Side-chain recognition between a minibinder and SdpR

The target is the transcriptional repressor SdpR from Actinomycetes, or possibly one domain of it: MSTTVASTFAALGDPVRRTIVDRLAESDATVGELVALFDISFQAVSQHVAVLERATLVSRHRVGRTRRVRLEPQPLDEALTWMESRRQRLEERYRRLDAVLADMADDAGPDTTARPDTTPLPDTMGRPGRASTATSTKETKK

The starting design is a minibinder of 75 residues: SDEEDDRILDELIQRSSEILSRIEAPGVEEVAAELFRELEDLRRIERELAARGFDADEVRQLLEEAERVLREAIA

Predicted structure:
């Protein structure tokens, strides 16, 4: 893993810094504007910006007479690529297992053209199911 | 140059934040005079940048916070 990706994850581990990034995704901001989002000191927010800057997730740039903080996309792009690569490798391993299990079932049965189904095994490996919102027809009040 | 002024501002931000951290440490009363002298030095530099038309608002806000907190800590 590149040091840039590790720095990005470390910097984004804090909820204040994630809120700062969310705000900067809308537009550049001064540190004063970022401080207005929180109930913590100016110094604390300035330090969070410094951490993000050290991770290269943001930069300070001059616009006219004002220094503004800008979100930098490159470290986010690298982290996204890293995560997607790992997820795809995991999915390939599951596809290999499914193929092996399907092949064992075909060997045990007579030759037929019909296939039952490929119902996956129940698992508890931390794959969250989709939220089931369809059965909750809670009427919105007034 | 603009690049050198930006580097100076970044150093002022760092030094202001270090003062604020020292104020929270035990024994701040023993070093208060040293911290006030350092704040005075940083304010002088900030005023010189402002006199050149450079916006030092982040530094000014940090230095004002540091002075206020230091005065409260030793009051």
């Amino acid at each position: 893993m590149s040091t840039t990706v590790a720095s990005t994850f470390a910097a984004l581990g804090d909820p204040v810094r994630r809120t700062i990034v969310d705000r900067l995704a809308e537009s550049d901001a001064t540190v004063g504007e970022l401080v207005a989002l929180f109930d913590i000191s100016f110094q604390a927010v300035s330090q969070h910006v410094a951490v993000l800057e050290r991770a290269t997730l943001v930069s300070r740039h001059r616009v006219g007479r004002t220094r503004r903080v800008r979100l930098e996309p490159q470290p986010l792009d690298e982290a996204l690529t890293w995560m997607e690569s790992r997820r795809q490798r995991l999915e390939e391993r599951y596809r290999r297992l499914d193929a092996v299990l399907a092949d064992m079932a075909d060997d045990a049965g007579p030759d037929t053209t019909a296939r039952p189904d490929t119902t996956p095994l129940p698992d508890t490996m931390g794959r969250p199911g989709r939220a089931s919102t369809a059965t909750s027809t809670k009427e919105t009040k007034k | 140059s603009d690049e050198e002024d930006d580097r100076i501002l970044d150093e002022l931000i760092q030094r202001s934040s270090e003062i604020l951290s020292r104020i929270e440490a035990p024994g701040v009363e023993e070093v208060a005079a040293e911290l006030f002298r350092e704040l005075e030095d940083l304010r002088r530099i900030e005023r010189e940048l402002a006199a050149r038309g450079f916006d030092a608002d982040e530094v000014r806000q940090l230095l004002e916070e540091a002075e206020r907190v230091l005065r409260e800590a030793i009051a």

The site on the target comprises Val31, Phe42, Gln43, Ser46, Gln47 and Glu53 in helices, Arg60, Arg62, Thr66 and Arg67 in strands, and Ser41 and Arg65 in loops. The binder faces it with helix 1, helix 3 and the loop leading into helix 3. All structures and binding outcomes described here are computed rather than measured. Each variant makes one edit to the binder and is compared with the template, the best design up to that point.

1. Changing aspartate 10 to histidine in helix 1 gives a variant that ranks worse. Asp10 forms a salt bridge with the target's Arg67, although it also lies near the like charge of Glu53. The histidine variant cannot be placed on the target with confidence, so loss of the salt bridge is an inferred cause. The starting design remains the template.

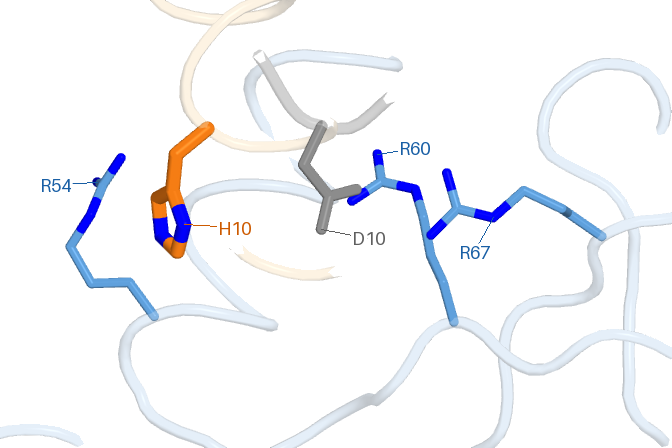
Aspartate 10 to histidine is overlaid on the template's pose, with the old side chain gray, the new one orange, and target residues Arg54, Arg60 and Arg67 blue. Throughout, dashed lines are the polar contacts of just the one model drawn; the description keeps to bonds found in a majority of the models.

2. With the edit of leucine 20 to phenylalanine, further along helix 1, computed binding goes up sharply. Both side chains rest against the target's Gln43, and the binder's Asp6 loses its salt bridge to Arg62, so the contacts alone do not explain the gain. The flat ring may offer the glutamine a broader packing surface. This variant becomes the template.

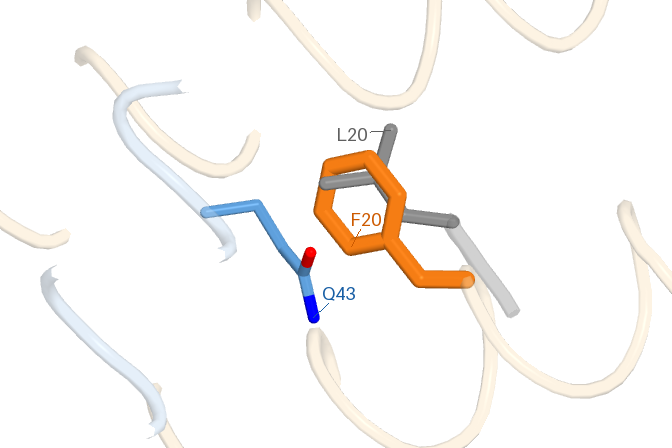
Leucine 20 to phenylalanine is shown beside the target's Gln43.

3. The edit of aspartate 10 to glutamate makes the modelled interaction much weaker. Glu10 keeps the salt bridge to the target's Arg67 and is no longer close to Glu53, which leaves the decline without an obvious cause. The extra methylene group may make the bridge more costly to form. Asp10 stays.

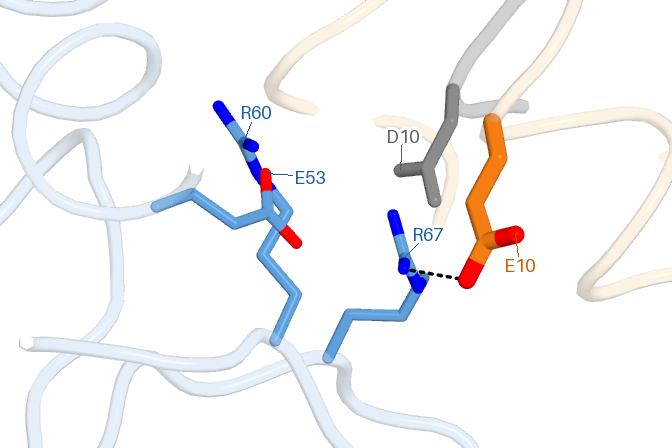
Aspartate 10 to glutamate appears with target residues Glu53, Arg60 and Arg67.

4. On changing phenylalanine 20 to lysine, the modelled interface deteriorates severely. The ring that lies against the target's Gln43 gives way to a flexible, charged chain, and no reliable binding arrangement emerges. Lysine probably supplies less of the nonpolar surface that leucine and phenylalanine offer here. The template keeps Phe20.

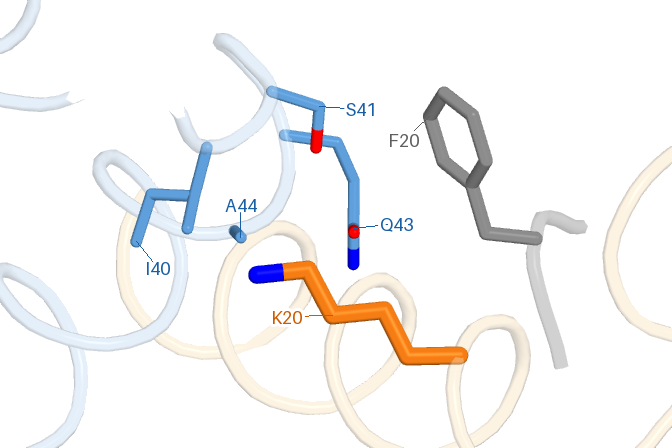
Phenylalanine 20 to lysine is overlaid on the template's pose near target residues Ile40, Ser41, Gln43 and Ala44.

5. Editing isoleucine 13 to aspartate in helix 1 sends computed binding steeply down. Ile13 packs against the target's Arg60, whereas the variant's placement is uncertain. An acid might seem a natural partner for arginine, but arginine also has a hydrocarbon stem and a flat face, and the result suggests that this position serves nonpolar packing. The edit is dropped.

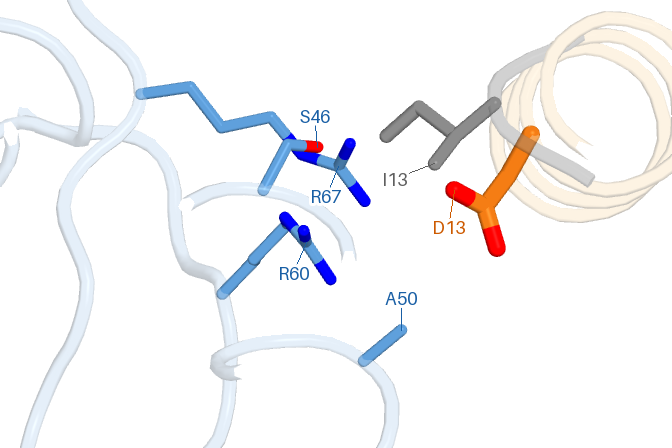
Isoleucine 13 to aspartate is overlaid on the template's pose among target residues Ser46, Ala50, Arg60 and Arg67.

6. In helix 3, the edit of glutamine 61 to leucine ranks far worse. Both residues lie against the target's Phe42, and leucine is ordinarily a good partner for an aromatic ring, so the contacts give no explanation. Glutamine's unbranched stem or polar tip may suit this spot better. Gln61 is retained.

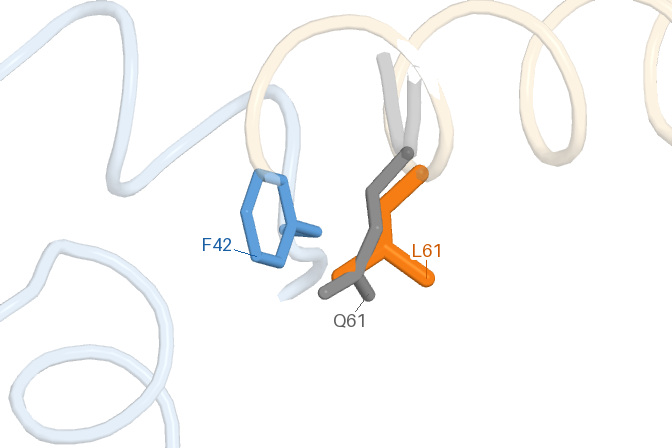
Glutamine 61 to leucine is drawn with the target's Phe42.

7. Changing aspartate 55 to glutamate in the loop leaves computed binding about the same. Asp55 rests on the target's Thr66, while Glu55 engages Arg65 through packing, a salt bridge and a hydrogen bond between backbones. The new interactions may merely offset the lost contact and the cost of ordering a longer side chain. The template is unchanged.

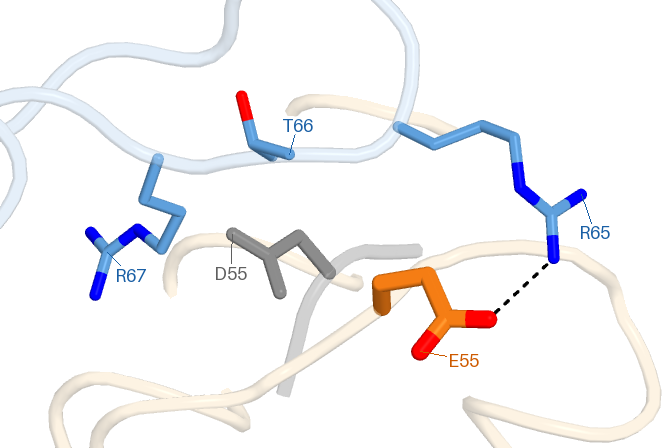
Aspartate 55 to glutamate is shown with target residues Arg65, Thr66 and Arg67.

8. With the edit of valine 69 to tryptophan in helix 3, the modelled interface improves. Valine has no persistent contact with the target, and tryptophan only grazes Ser41. One turn away, however, the binder's Glu65 gains packing against the target's Phe42 and a hydrogen bond to its backbone, so the benefit may be partly indirect. Trp69 joins Phe20 in the template.

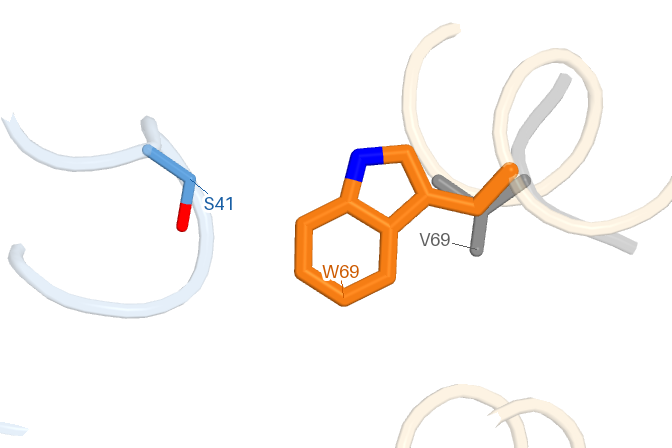
Valine 69 to tryptophan appears beside the target's Ser41.

9. Editing glutamate 58 to tyrosine in helix 3 makes the modelled interaction far weaker. Glu58 packs against the target's Val31 and Phe42, hydrogen-bonds to Ser46 and forms a salt bridge with Arg60. The variant has no dependable pose, plausibly because a bulky, neutral ring cannot reproduce this combination of fit and charge. Glu58 stays.

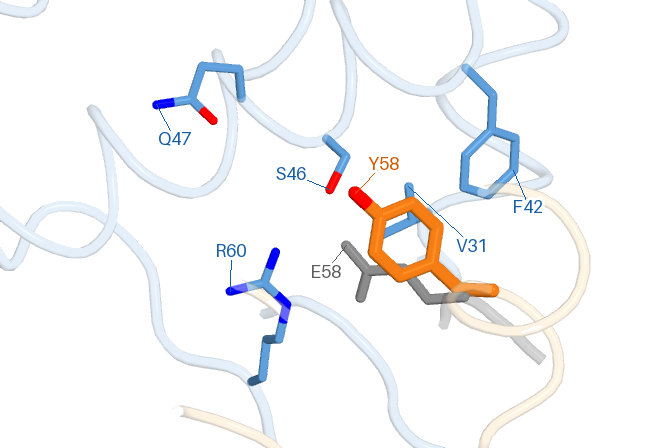
Glutamate 58 to tyrosine is overlaid on the template's pose with target residues Val31, Phe42, Ser46, Gln47 and Arg60.

10. The edit of aspartate 55 to glutamate, now made with Trp69 present, ranks about level with the template. Here both residues contact the target's Thr66 and share a main-chain hydrogen bond with Arg65, but glutamate lacks aspartate's hydrogen bond to the Arg67 backbone. The loop seems to accommodate either acid, and Asp55 is kept.

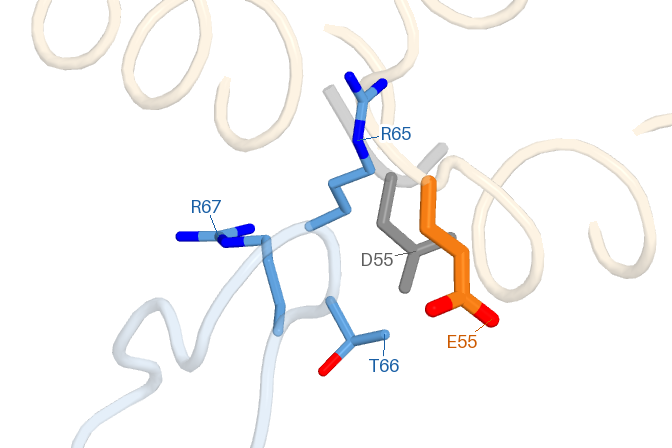
Aspartate 55 to glutamate is drawn alongside the target's Arg65, Thr66 and Arg67.

11. On changing glutamine 61 to alanine, computed binding goes down. Alanine still touches the target's Phe42, and the binder's Asp6 regains its salt bridge to Arg62. A methyl group presumably covers less of the ring than glutamine does, although the leucine result suggests that size is not the whole explanation. The edit is not kept.

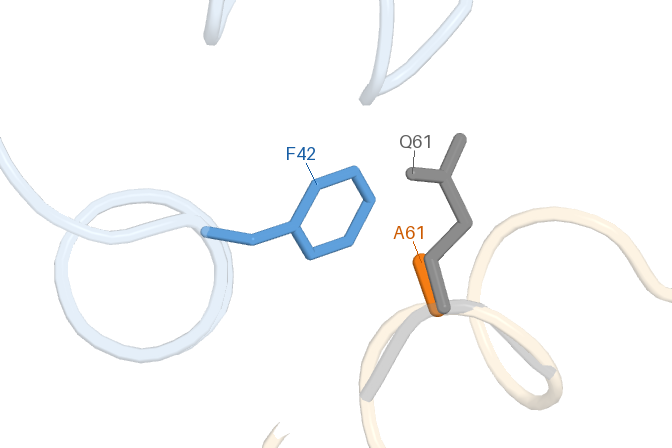
Glutamine 61 to alanine is shown next to the target's Phe42.

12. The variant that takes isoleucine 13 to valine ranks worse. Where isoleucine packs against the target's Arg60, valine only brushes Arg60 and Ser46. Both side chains are nonpolar and branched at the same carbon, so the likely cause is valine's shorter reach. Ile13 remains.

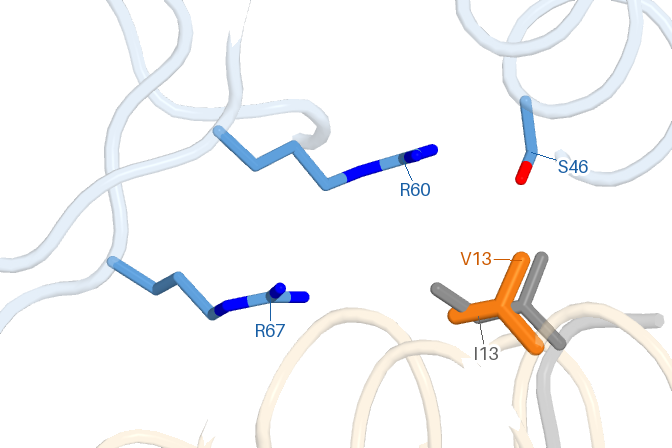
Isoleucine 13 to valine appears with target residues Ser46, Arg60 and Arg67.

13. With the edit of serine 17 to aspartate in helix 1, the modelled interaction gets weaker. Either residue hydrogen-bonds to the target's Gln47, so no lost contact accounts for the difference. A carboxylate costs more to strip of water than a hydroxyl, and a neutral partner may not repay that cost. The template keeps Ser17.

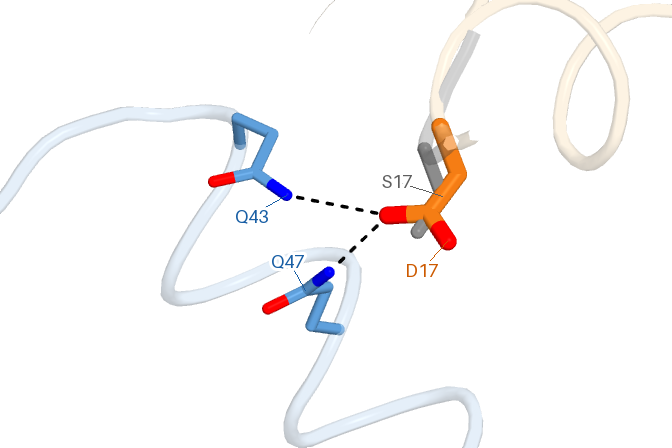
Serine 17 to aspartate is shown near the target's Gln43 and Gln47.

14. Changing glutamate 58 to glutamine brings computed binding down sharply. Glutamine has nearly the same shape and could in principle meet the target's Val31, Phe42 and Ser46, but it cannot form the salt bridge to Arg60. That such a close substitute has no well-defined placement points to the negative charge as important. Glu58 is retained.

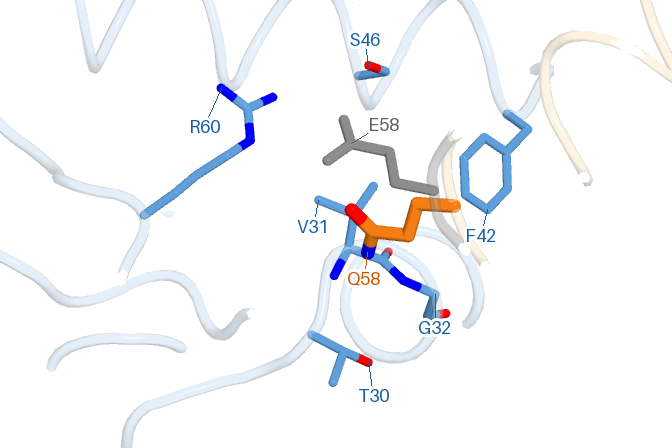
Glutamate 58 to glutamine is overlaid on the template's pose among target residues including Val31, Phe42, Ser46 and Arg60.

15. When the edit of glutamine 61 to leucine is made on the template carrying Trp69, the modelled interface deteriorates. Contact with the target's Phe42 persists, and the binder's Asp55 adds packing against Arg65. Again the contacts do not reveal the cause, but the preference for glutamine holds in both backgrounds, and Gln61 stays.

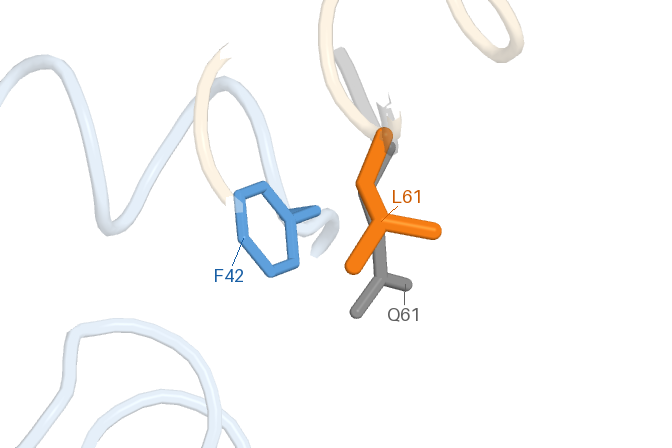
Glutamine 61 to leucine appears beside the target's Phe42.

16. The edit of leucine 62 to histidine in helix 3 ranks much worse. Leu62 nestles against the target's Phe42, Gln43 and Ser46, while the variant cannot be positioned reliably. A polar, planar imidazole is probably a poor match for a surface that accepts a branched hydrocarbon. The template keeps Leu62.

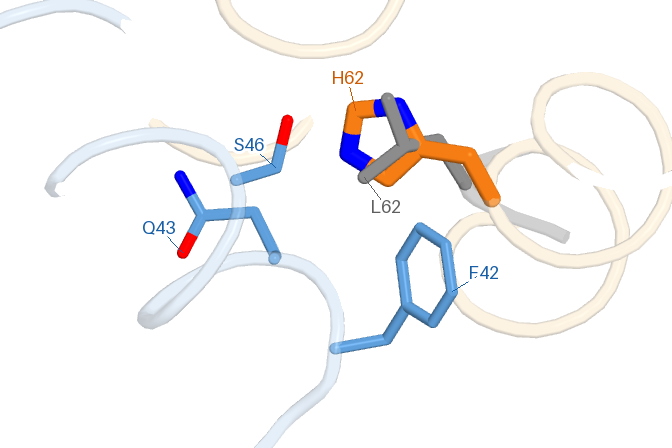
Leucine 62 to histidine is drawn with target residues Phe42, Gln43 and Ser46.

17. On editing glutamate 65 to phenylalanine in helix 3, the modelled interaction gets far weaker. Glu65 lies against the target's Phe42 and hydrogen-bonds to the backbone of Phe42 and Gln43, as carboxylates often do at the start of a helix. A phenyl ring cannot replace those bonds, which may be why the variant lacks a trustworthy pose. The edit is set aside.

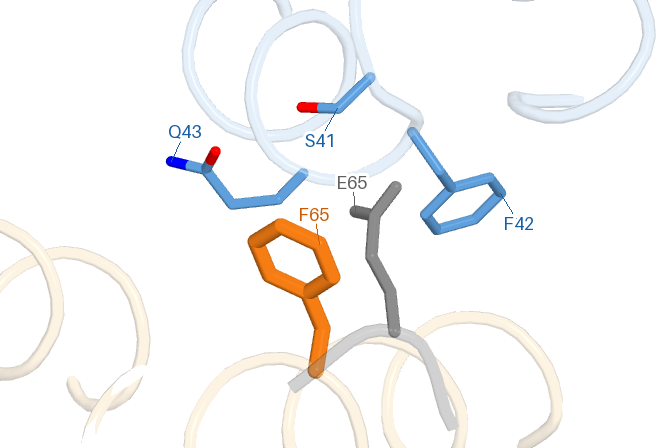
Glutamate 65 to phenylalanine is shown with the target's Ser41, Phe42 and Gln43.

18. On changing phenylalanine 54 to asparagine in the loop, computed binding goes up. Packing against the target's Arg62 and Arg67 is exchanged for a hydrogen bond to Arg62. Elsewhere in the binder, Asp2 trades its salt bridge with Arg62 for a backbone hydrogen bond, Asp6 recovers its salt bridge with that arginine, and Asp55 gains packing against Arg67. The smaller, polar residue may let these arginines settle among the binder's acids. Asn54 enters the template.

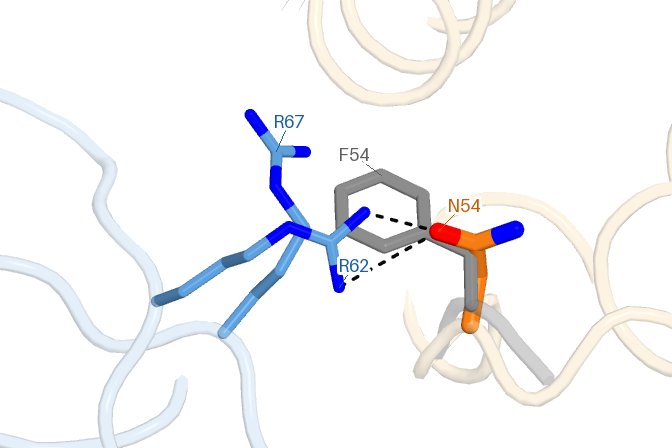
Phenylalanine 54 to asparagine appears with target residues Arg62 and Arg67.

19. With the edit of glutamate 58 to leucine, the modelled interface deteriorates greatly. Leucine could offer nonpolar surface to the target's Val31 and Phe42, but it can supply neither glutamate's hydrogen bond to Ser46 nor its salt bridge to Arg60. As with tyrosine and glutamine, the binding arrangement is left uncertain, consistent with a need for the carboxylate. Glu58 remains.

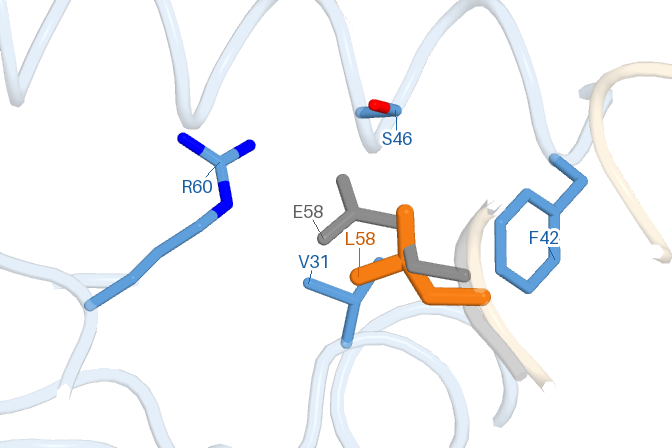
Glutamate 58 to leucine is overlaid on the template's pose with target residues Val31, Phe42, Ser46 and Arg60.

The best design overall is variant 18, which carries leucine 20 to phenylalanine, phenylalanine 54 to asparagine and valine 69 to tryptophan. It ranks far better than the starting design, and its interface is predicted with confidence.

Its sequence is: SDEEDDRILDELIQRSSEIFSRIEAPGVEEVAAELFRELEDLRRIERELAARGNDADEVRQLLEEAERWLREAIA

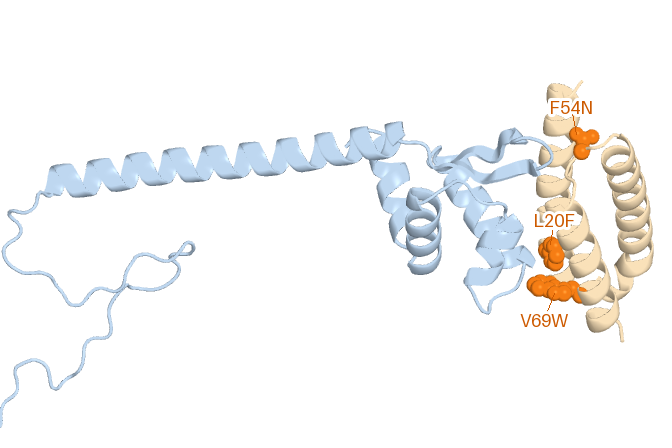
The whole final complex is shown with the target pale blue, the binder pale orange, and the side chains that differ from the start as orange spheres.

Against this target, the predictions favor a binder that meets the arginines with precisely placed acids and packs closely around Phe42 and Gln43. On helix 3, they favor glutamate at position 58 for the target's Arg60 and Ser46, leucine at 62 for the surface beside Phe42, glutamate at 65 for the backbone of Phe42 and Gln43, and glutamine at 61 against Phe42. Tryptophan is preferred to valine at 69, on the edge of the interface.

On helix 1, the predictions favor aspartate at 10 for the target's Arg67, isoleucine at 13 to reach Arg60, serine at 17 for Gln47 and phenylalanine at 20 against Gln43. In the loop, a hydrogen-bonding asparagine at 54 is preferred to phenylalanine beside the target's Arg62, and either acid serves at 55.

The edits to avoid, by these predictions, are those that remove the acid at 10, 58 or 65, put charged or polar groups at the packing positions 13, 20 and 62, add an acid at 17, or replace glutamine 61 with leucine or alanine. Even conservative edits need care, since one carbon more at position 10 or one fewer at position 13 lowers computed binding.